Client: What is the target, and where is its site?

Consultant: It is a DUF305 domain-containing protein from Pseudomonas. The site is a helical surface mixing charged and hydrophobic side chains.

Client: The target sequence is MKSESMPMPSEQMDHSKMDGMKKMGGMSKTGDVDYDFAANMRMHHQMAVKMAQAELKSGKNPEMLRMAKDIIAAQEKEIAVFDQWIKTNKKP

The starting antibody Fv, numbered sequentially along each chain, is VH: EVKLVESGEGLVKPGGSLKLSCAASGFTFSFHAMSWVRQTPEKRLDWVAYIWGTLGITYYADTVKGRFTISRDNARNTLYLQMSSLKSEDTAMYYCTRINEGPGRWGMDVWGTGTTVTVSS VL: DIVMTQSQKFMSTSVGDRVSVTCKASQNVGDLVAWYQQKSGQSPKVVIYSASNRASGVPDRFTGSGSGTDFTLTISNVQSEDLAEYFCHQGVGSSETFGGGTKLEIK

Structure prediction before any mutation:
């Protein structure tokens, strides 16, 4: 099962939990306010992008389709910023 | 200077495969959706596929679905098009394009010089 | 699929004239139409976004108009360097479609 027990020092980002990304409300609660904001907002942005991409596939209204493209464009850039910040500010 | 350079031109028989590459420079590659557009011998422009910058979600023209795969390597600033089950109607000049994603400015604002794919028996 | 129709394949004009290239969408595309210019031996180049917004570096004599289904690219005071083929393009939803092109010939 596990070859070695490796406690996470801060318990901030259990890699297996974050990689699974729970759609039903799993949130980062490490107690580091900035880290929790970045991780949780990234997750919400990814969900918003998923919704916008469903609109692109099946939507019919040009105004909503335009909004979906604009949402994907802006929020993907913000996801990239959050990802970079998390990597740079990662704590052991 | 913003620049896109395609490579991988080829002459292939029907049913064959070919992979195109596009080297991007002069901009933040991961901030842009990228696309392949082809121009037929009759000079028609046919969109092939596009791919979003960060999460990499892909969209394809119906005529190439299941046969072509668009992909990108953001670490290498490179866009790819893997083509398989090639048909004579796939003969075209293939352009790599950058999509402008500014609010209300969706359009292909940078085009490469193109690379030729010829499919004939 | 959304079909973009450019009913005139060829148009002939003279330097200094005003010419209009038209494009009709098979359904409402809002203003999500771009126009591209392609000179012989060159790659296409965007000249108009969102029906009416000129791309950087495009002369003021190029104007775009329309929304919904009917779109027009107008070139006023036509210059010899405007000899090119012009394509409209819709980007609504998950697919992209180009018009068949209009080749502008200058006498």
């Amino acid at each position: 099962m596990k070859s070695e027990s490796m406690p996470m020092p801060s318990e901030q980002m259990d890699h297996s939990k974050m990689d699974g990304m729970k759609k039903m409300g799993g949130m980062s609660k490490t107690g580091d306010v900035d880290y929790d904001f970045a991780a949780n907002m990234r997750m919400h942005h990814q969900m918003a992008v998923k919704m916008a991409q469903a609109e692109l596939k099946s939507g019919k209204n040009p105004e909503m389709l335009r909004m979906a493209k604009d949402i994907i464009a802006a929020q993907e850039k913000e996801i990239a910023v959050f990802d970079q910040w998390i990597k740079t500010n990662k704590k052991p | 200077e913003v620049k896109l350079v395609e490579s991988g031109e080829g002459l292939v028989k029907p049913g064959g495969s070919l992979k195109l590459s596009c080297a991007a420079s002069g901009f933040t590659f991961s901030f842009h959706a990228m696309s392949w557009v082809r121009q037929t011998p009759e000079k028609r422009l046919d969109w092939v596929a596009y791919i979003w910058g960060t999460l990499g979600i892909t969209y394809y023209a119906d005529t190439v679905k299941g046969r072509f795969t668009i992909s990108r390597d953001n670490a290498r600033n490179t866009l790819y098009l893997q083509m398989s089950s090639l048909k004579s109607e796939d003969t075209a000049m293939y352009y790599c394009t950058r999509i402008n994603e500014g609010p209300g400015r969706w359009g292909m604002d940078v085009w490469g010089t193109g690379t030729t794919v010829t499919v004939s028996s | 699929d959304i079909v973009m129709t450019q009913s005139q394949k060829f148009m002939s004009t003279s330097v200094g004239d005003r010419v209009s290239v038209t494009c009709k969408a098979s359904q409402n595309v809002g203003d999500l139409v771009a126009w591209y210019q392609q000179k012989s031996g060159q790659s296409p180049k965007v000249v108009i976004y969102s029906a009416s917004n000129r791309a950087s570096g495009v002369p003021d004599r190029f104007t775009g108009s329309g929304s919904g289904t009917d779109f027009t690219l107008t070139i006023s005071n036509v210059q010899s360097e405007d000899l090119a083929e012009y394509f409209c393009h819709q980007g609504v939803g998950s697919s992209e479609t180009f018009g068949g092109g209009t080749k502008l010939e200058i006498k």

What kind of evidence do we have?

Consultant: Structures and binding outcomes alike are computer predictions, not measurements. Each mutant is compared with the baseline, the best design so far.

Client: Should heavy-chain Leu55 to Lys bind worse than the starting design?

Consultant: Yes, it is predicted to. Leu55, in CDR-H2, packs against target Val49 and Glu76. The mutant has no reliable pose, but a charge plausibly suits Val49 poorly.

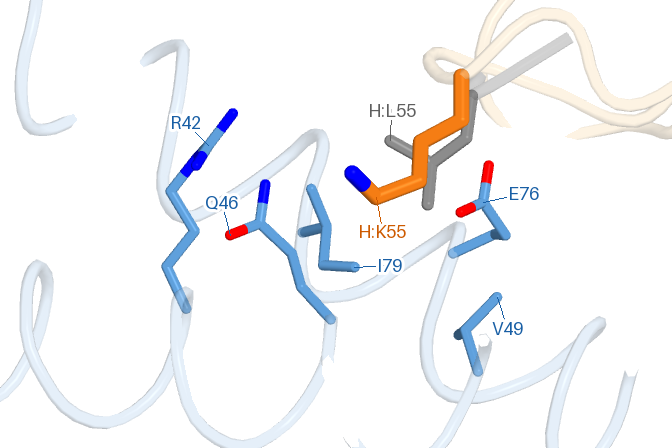
Heavy-chain Leu55 to Lys near target Val49 and Glu76, with the old side chain gray, the new orange and target residues blue. The close-ups each come from a single predicted structure, whose polar contacts are dashed; only those that persist from model to model count as bonds in the text.

Client: Up, down or flat after heavy-chain Trp52 to Val, heavy-chain Pro103 to Arg and light-chain Leu32 to Val?

Consultant: Predicted binding is far down. Originally, Trp52 covers target Lys69, Ile72 and Ala73, Pro103 grazes Asp70, and Leu32 meets Arg66. No dependable pose emerges, and no single edit can be blamed.

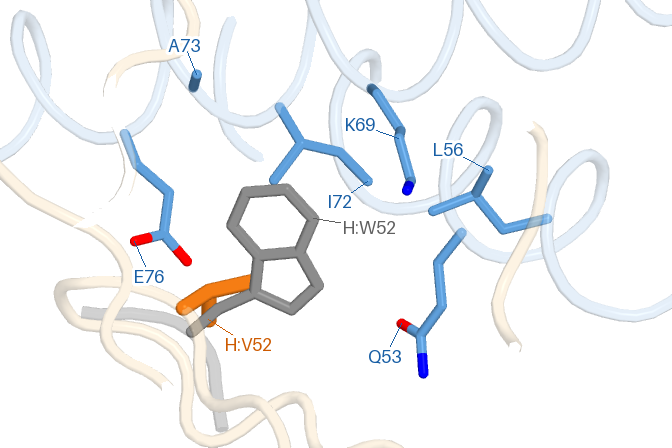
Heavy-chain Trp52 to Val near target Lys69, Ile72 and Ala73.

Client: Will the target be held less tightly after light-chain Ser50 to Asn?

Consultant: No, more tightly in the prediction, so this becomes the baseline. Either CDR-L2 residue only brushes target Arg66, suggesting an indirect effect. Heavy-chain Tyr59 and Trp106 gain hydrogen bonds to target Gln53 and Asp70, respectively, while some contact with Lys69 is lost.

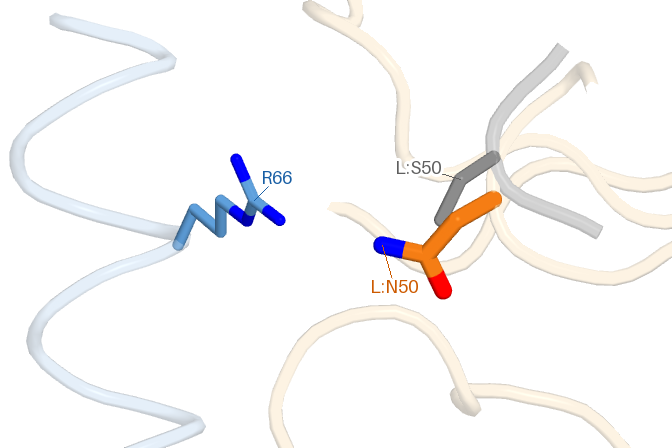
Light-chain Ser50 to Asn beside target Arg66.

Client: What is your verdict on light-chain Leu32 to Asp?

Consultant: Unfavourable; modelled binding falls. This CDR-L1 position trades packing on target Arg66 for a salt bridge. However, the newly gained hydrogen bonds to Gln53 and Asp70 disappear, which may outweigh it.

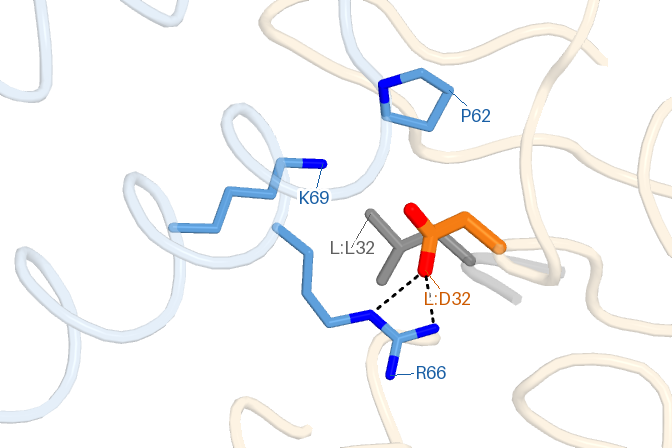
Light-chain Leu32 to Asp beside target Arg66.

Client: Is heavy-chain Phe31 to Asn favourable or unfavourable?

Consultant: Unfavourable, as predicted. The CDR-H1 ring rests on target Lys77 and Ala80, whereas Asn hardly reaches Lys77. Heavy-chain Glu101 gains a salt bridge to Lys77, apparently too little compensation.

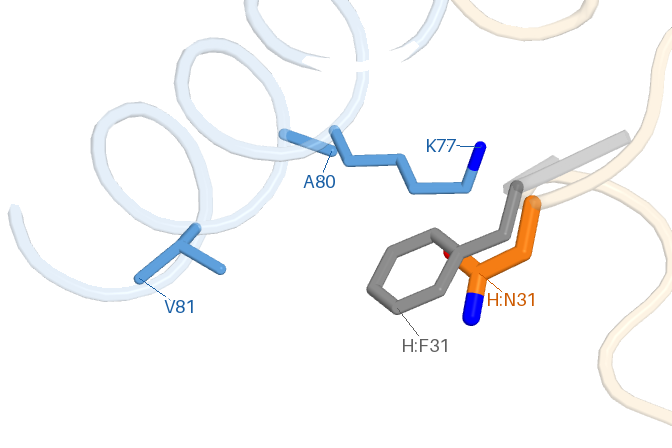
Heavy-chain Phe31 to Asn near target Lys77 and Ala80.

Client: Should heavy-chain Phe31 to Asn, heavy-chain Thr54 to Ile and light-chain Leu32 to Asp together bind worse?

Consultant: No, they are predicted to bind better, and all three enter the baseline. Ile54 gives up one of threonine's hydrogen bonds to target Glu76 and its Ile79 contact, but packs on Glu76, Lys77 and Ala80. Asn31 now packs and makes a backbone hydrogen bond with Lys77, and Asp32 pairs with Arg66. Two edits that lose alone can thus belong to a better combination.

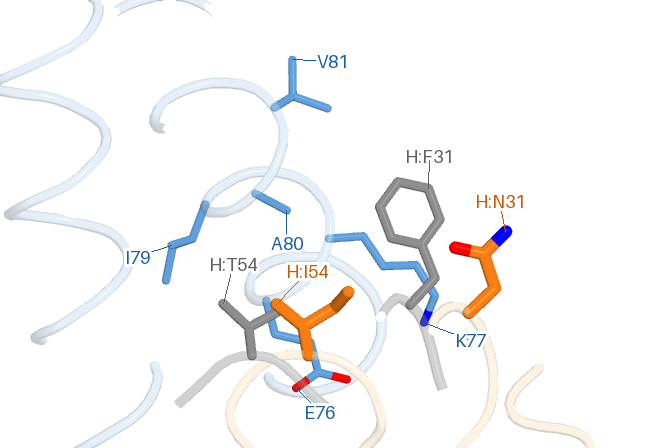
Heavy-chain Thr54 to Ile and Phe31 to Asn near target Glu76, Lys77 and Ala80.

Client: Up, down or flat for heavy-chain Ile54 to Thr?

Consultant: Sharply down in the prediction. Thr regains its hydrogen bond to the target's Glu76 backbone but leaves Lys77 and Ala80. This isolates Ile54's contribution: with Phe31 gone, its hydrophobic bulk probably supplies the cover that patch needs.

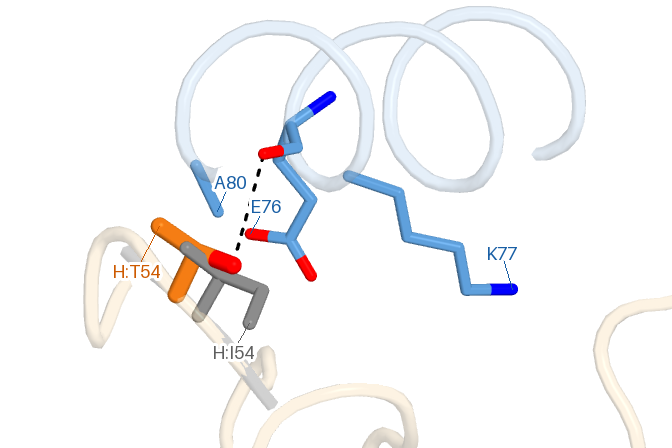
Heavy-chain Ile54 to Thr near target Glu76, Lys77 and Ala80.

Client: Does heavy-chain Pro103 to Val loosen binding?

Consultant: Yes, greatly, by prediction. Val packs on target Asp70, which Pro only skims, but light-chain Glu96 loses its salt bridge to target Lys69. Proline's rigidity may hold CDR-H3 in a useful shape.

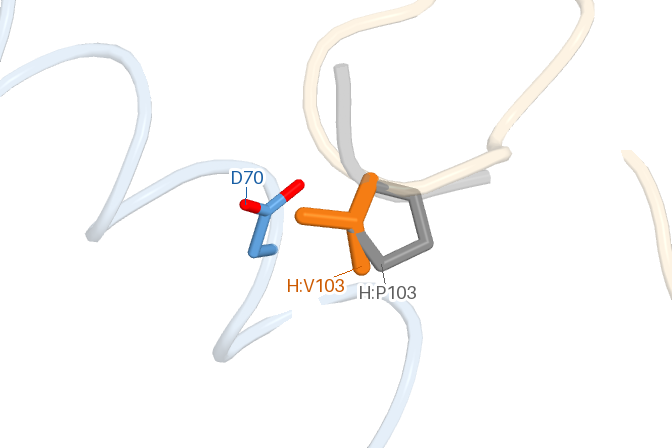
Heavy-chain Pro103 to Val beside target Asp70.

Client: How do you judge heavy-chain Tyr59 to Asn with light-chain Asp31 to Tyr and Asp32 to Asn?

Consultant: Neutral; expected binding is flat, and the baseline stays. Position 59 lets go of target Leu56, and both salt bridges to Arg66 vanish, though Asn32 still packs there. Light-chain Val92 gains contact with target Pro62. The lost contacts may be dispensable, or the edits may offset one another.

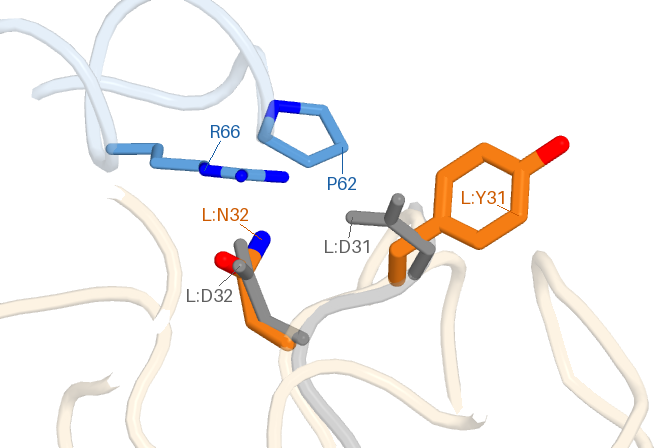
Light-chain Asp31 to Tyr and Asp32 to Asn near target Pro62 and Arg66.

Client: Favourable or unfavourable: heavy-chain Ile54 to Thr with light-chain Val29 to Met and Asp31 to Glu?

Consultant: Strongly unfavourable in the model. Thr54 again abandons target Lys77 and Ala80, Met29 only grazes Pro62 as Val does, and Glu31 drops the Arg66 salt bridge. Thr54 is the likeliest cause, given its effect alone.

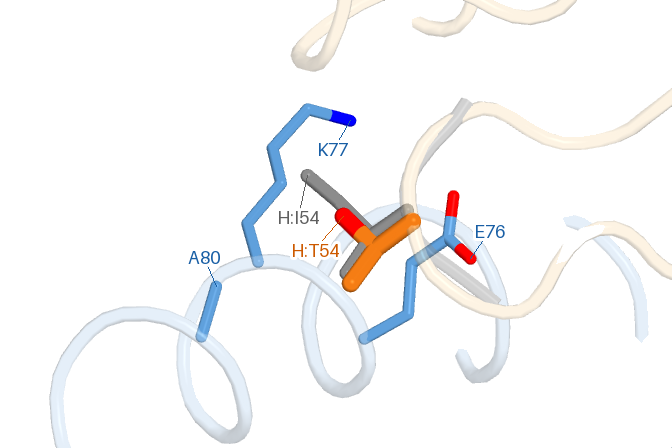
Heavy-chain Ile54 to Thr beside target Glu76, Lys77 and Ala80.

Client: Should heavy-chain Trp52 to Asn bind worse than the baseline?

Consultant: Yes, that is the prediction. Trp spans target Lys69, Ile72, Ala73 and Glu76, while Asn reaches only Glu76, adding a hydrogen bond. The light-chain salt bridge to Lys69 also goes. One polar contact seems a poor substitute for a broad ring.

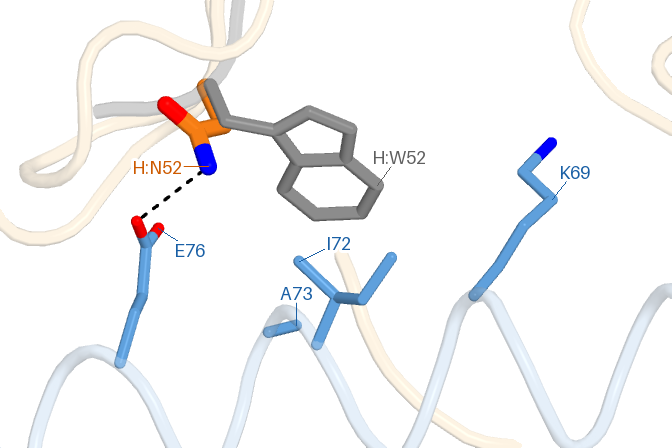
Heavy-chain Trp52 to Asn near target Lys69, Ile72, Ala73 and Glu76.

Client: Which way does binding go after heavy-chain Leu55 to Ala?

Consultant: Far down, as modelled, with no trustworthy pose. Leu now packs on target Val49, Glu76 and Ile79. Ala is presumably too short, so together with the Lys result this suggests both size and hydrophobicity matter.

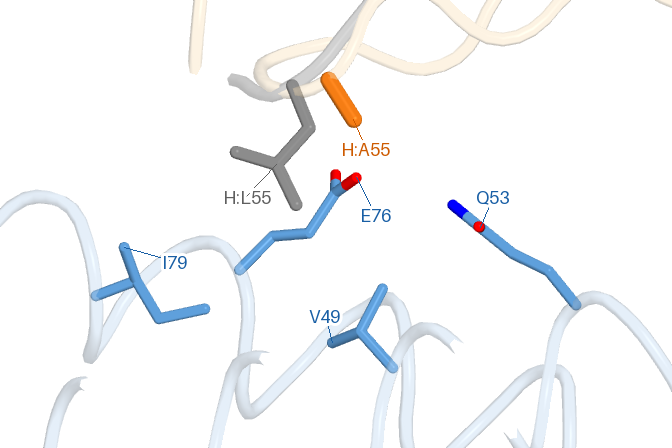
Heavy-chain Leu55 to Ala near target Val49, Glu76 and Ile79.

Client: Is the target bound less tightly after light-chain Asp31 to Arg?

Consultant: No, predicted binding tightens, and Arg31 joins the baseline. The salt bridge to target Arg66 goes, and Arg31 makes no lasting contact. Light-chain Val92 picks up target Pro62, but it also does so in mutants that fail to improve, so the contacts leave the gain unexplained.

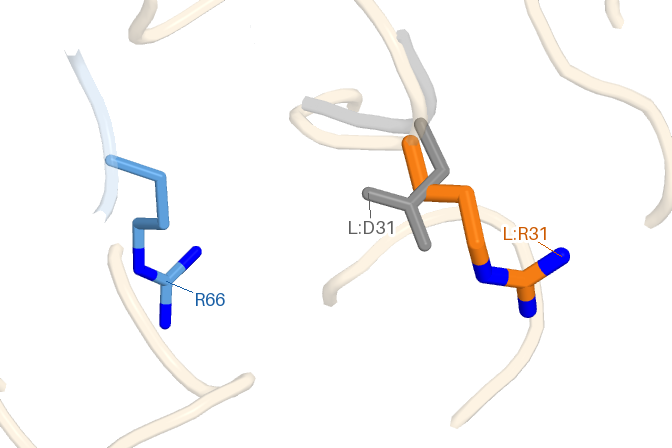
Light-chain Asp31 to Arg near target Arg66.

Client: Your verdict on heavy-chain Glu101 to Asp?

Consultant: Neutral; computed binding is level, so Glu stays. Both acids in CDR-H3 pack on target Ala73, pair with Lys77 and sit near the like-charged Glu76. The shorter chain apparently does the same job.

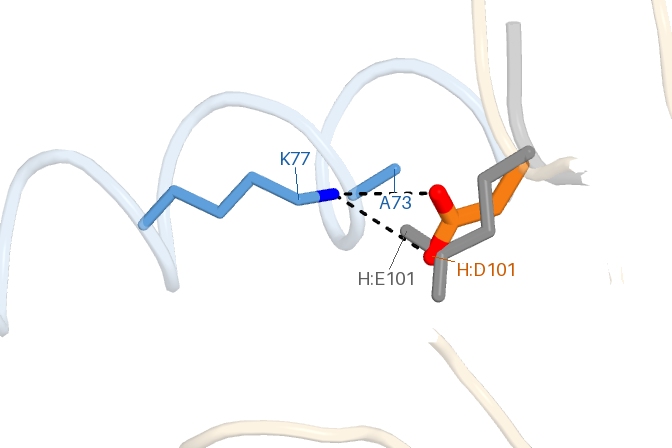
Heavy-chain Glu101 to Asp beside target Ala73 and Lys77.

Client: Are heavy-chain Leu55 to Lys, Ile57 to Thr and Pro103 to Trp together favourable or unfavourable?

Consultant: Predicted to be very unfavourable. Lys55 keeps target Glu76 but loses Val49 and Ile79. Thr57 swaps packing on Gln53 for a hydrogen bond, and Trp103 packs on Asp70. Heavy-chain Gly53 and Ile54 lose their backbone bonds to Glu76, suggesting CDR-H2 is unseated, though the edits' shares cannot be separated.

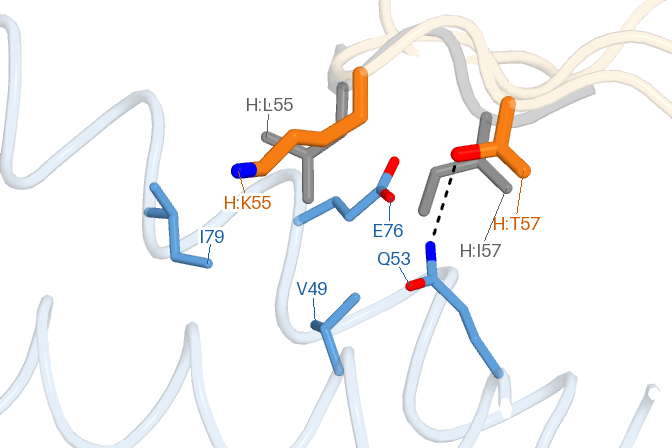
Heavy-chain Leu55 to Lys and Ile57 to Thr near target Val49, Gln53, Glu76 and Ile79.

Client: Should heavy-chain Glu101 to Asp and Gly104 to Lys, with light-chain Asn50 to Ser, bind worse?

Consultant: No, about the same by prediction, so none is kept. Asp101 preserves its contacts, and position 104 shifts from brushing target Arg66 to brushing Asp70. Neither residue at 50 holds a contact, so Asn's earlier advantage may depend on context.

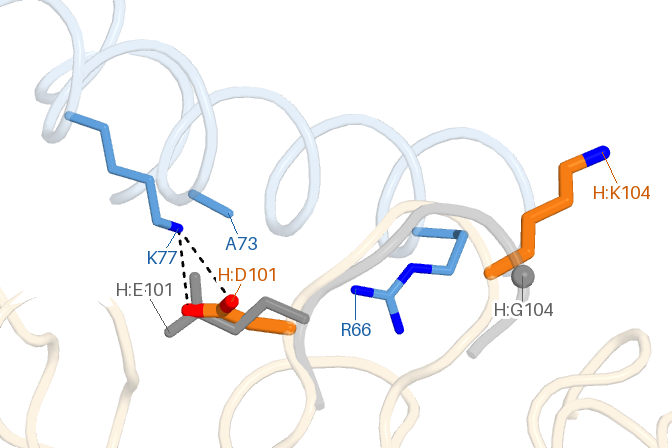
Heavy-chain Glu101 to Asp and Gly104 to Lys near target Arg66, Ala73 and Lys77.

Client: Which design is best overall?

Consultant: The one carrying heavy-chain Asn31 and Ile54 with light-chain Arg31, Asp32 and Asn50. It is predicted to bind far better than the start, with moderate confidence in the interface.

Its sequence is VH: EVKLVESGEGLVKPGGSLKLSCAASGFTFSNHAMSWVRQTPEKRLDWVAYIWGILGITYYADTVKGRFTISRDNARNTLYLQMSSLKSEDTAMYYCTRINEGPGRWGMDVWGTGTTVTVSS VL: DIVMTQSQKFMSTSVGDRVSVTCKASQNVGRDVAWYQQKSGQSPKVVIYNASNRASGVPDRFTGSGSGTDFTLTISNVQSEDLAEYFCHQGVGSSETFGGGTKLEIK

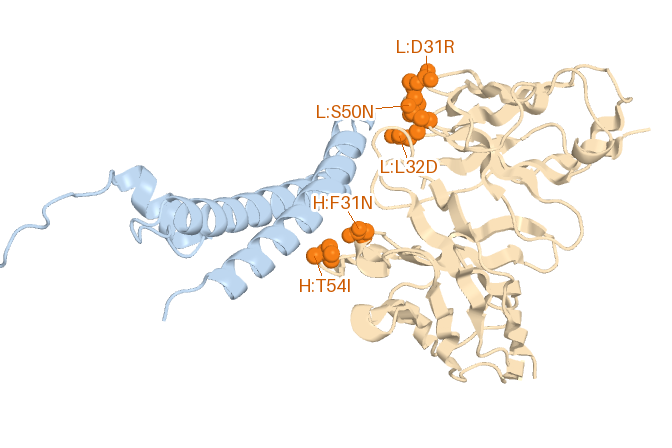
The final complex, with the target pale blue, the binder pale orange and side chains that differ from the start as orange spheres.

Client: What does this target want from a binder?

Consultant: The predictions favor substantial hydrophobic side chains in heavy-chain CDR-H2: Trp52 across target Lys69, Ile72 and Ala73, Ile54 over Lys77 and Ala80, and Leu55 against Val49 and Ile79. That loop's backbone also hydrogen-bonds to Glu76.

They favor keeping heavy-chain Pro103, and accept either acid at heavy-chain 101, facing target Lys77. Light-chain Glu96 pairs with target Lys69, and both single edits that break that pair also weaken predicted binding. Near target Arg66, salt bridges look optional, and light-chain 31 does better as Arg than Asp.

They argue against shrinking the CDR-H2 hydrophobes or making them polar, and against assuming that an extra hydrogen bond or salt bridge repays lost packing.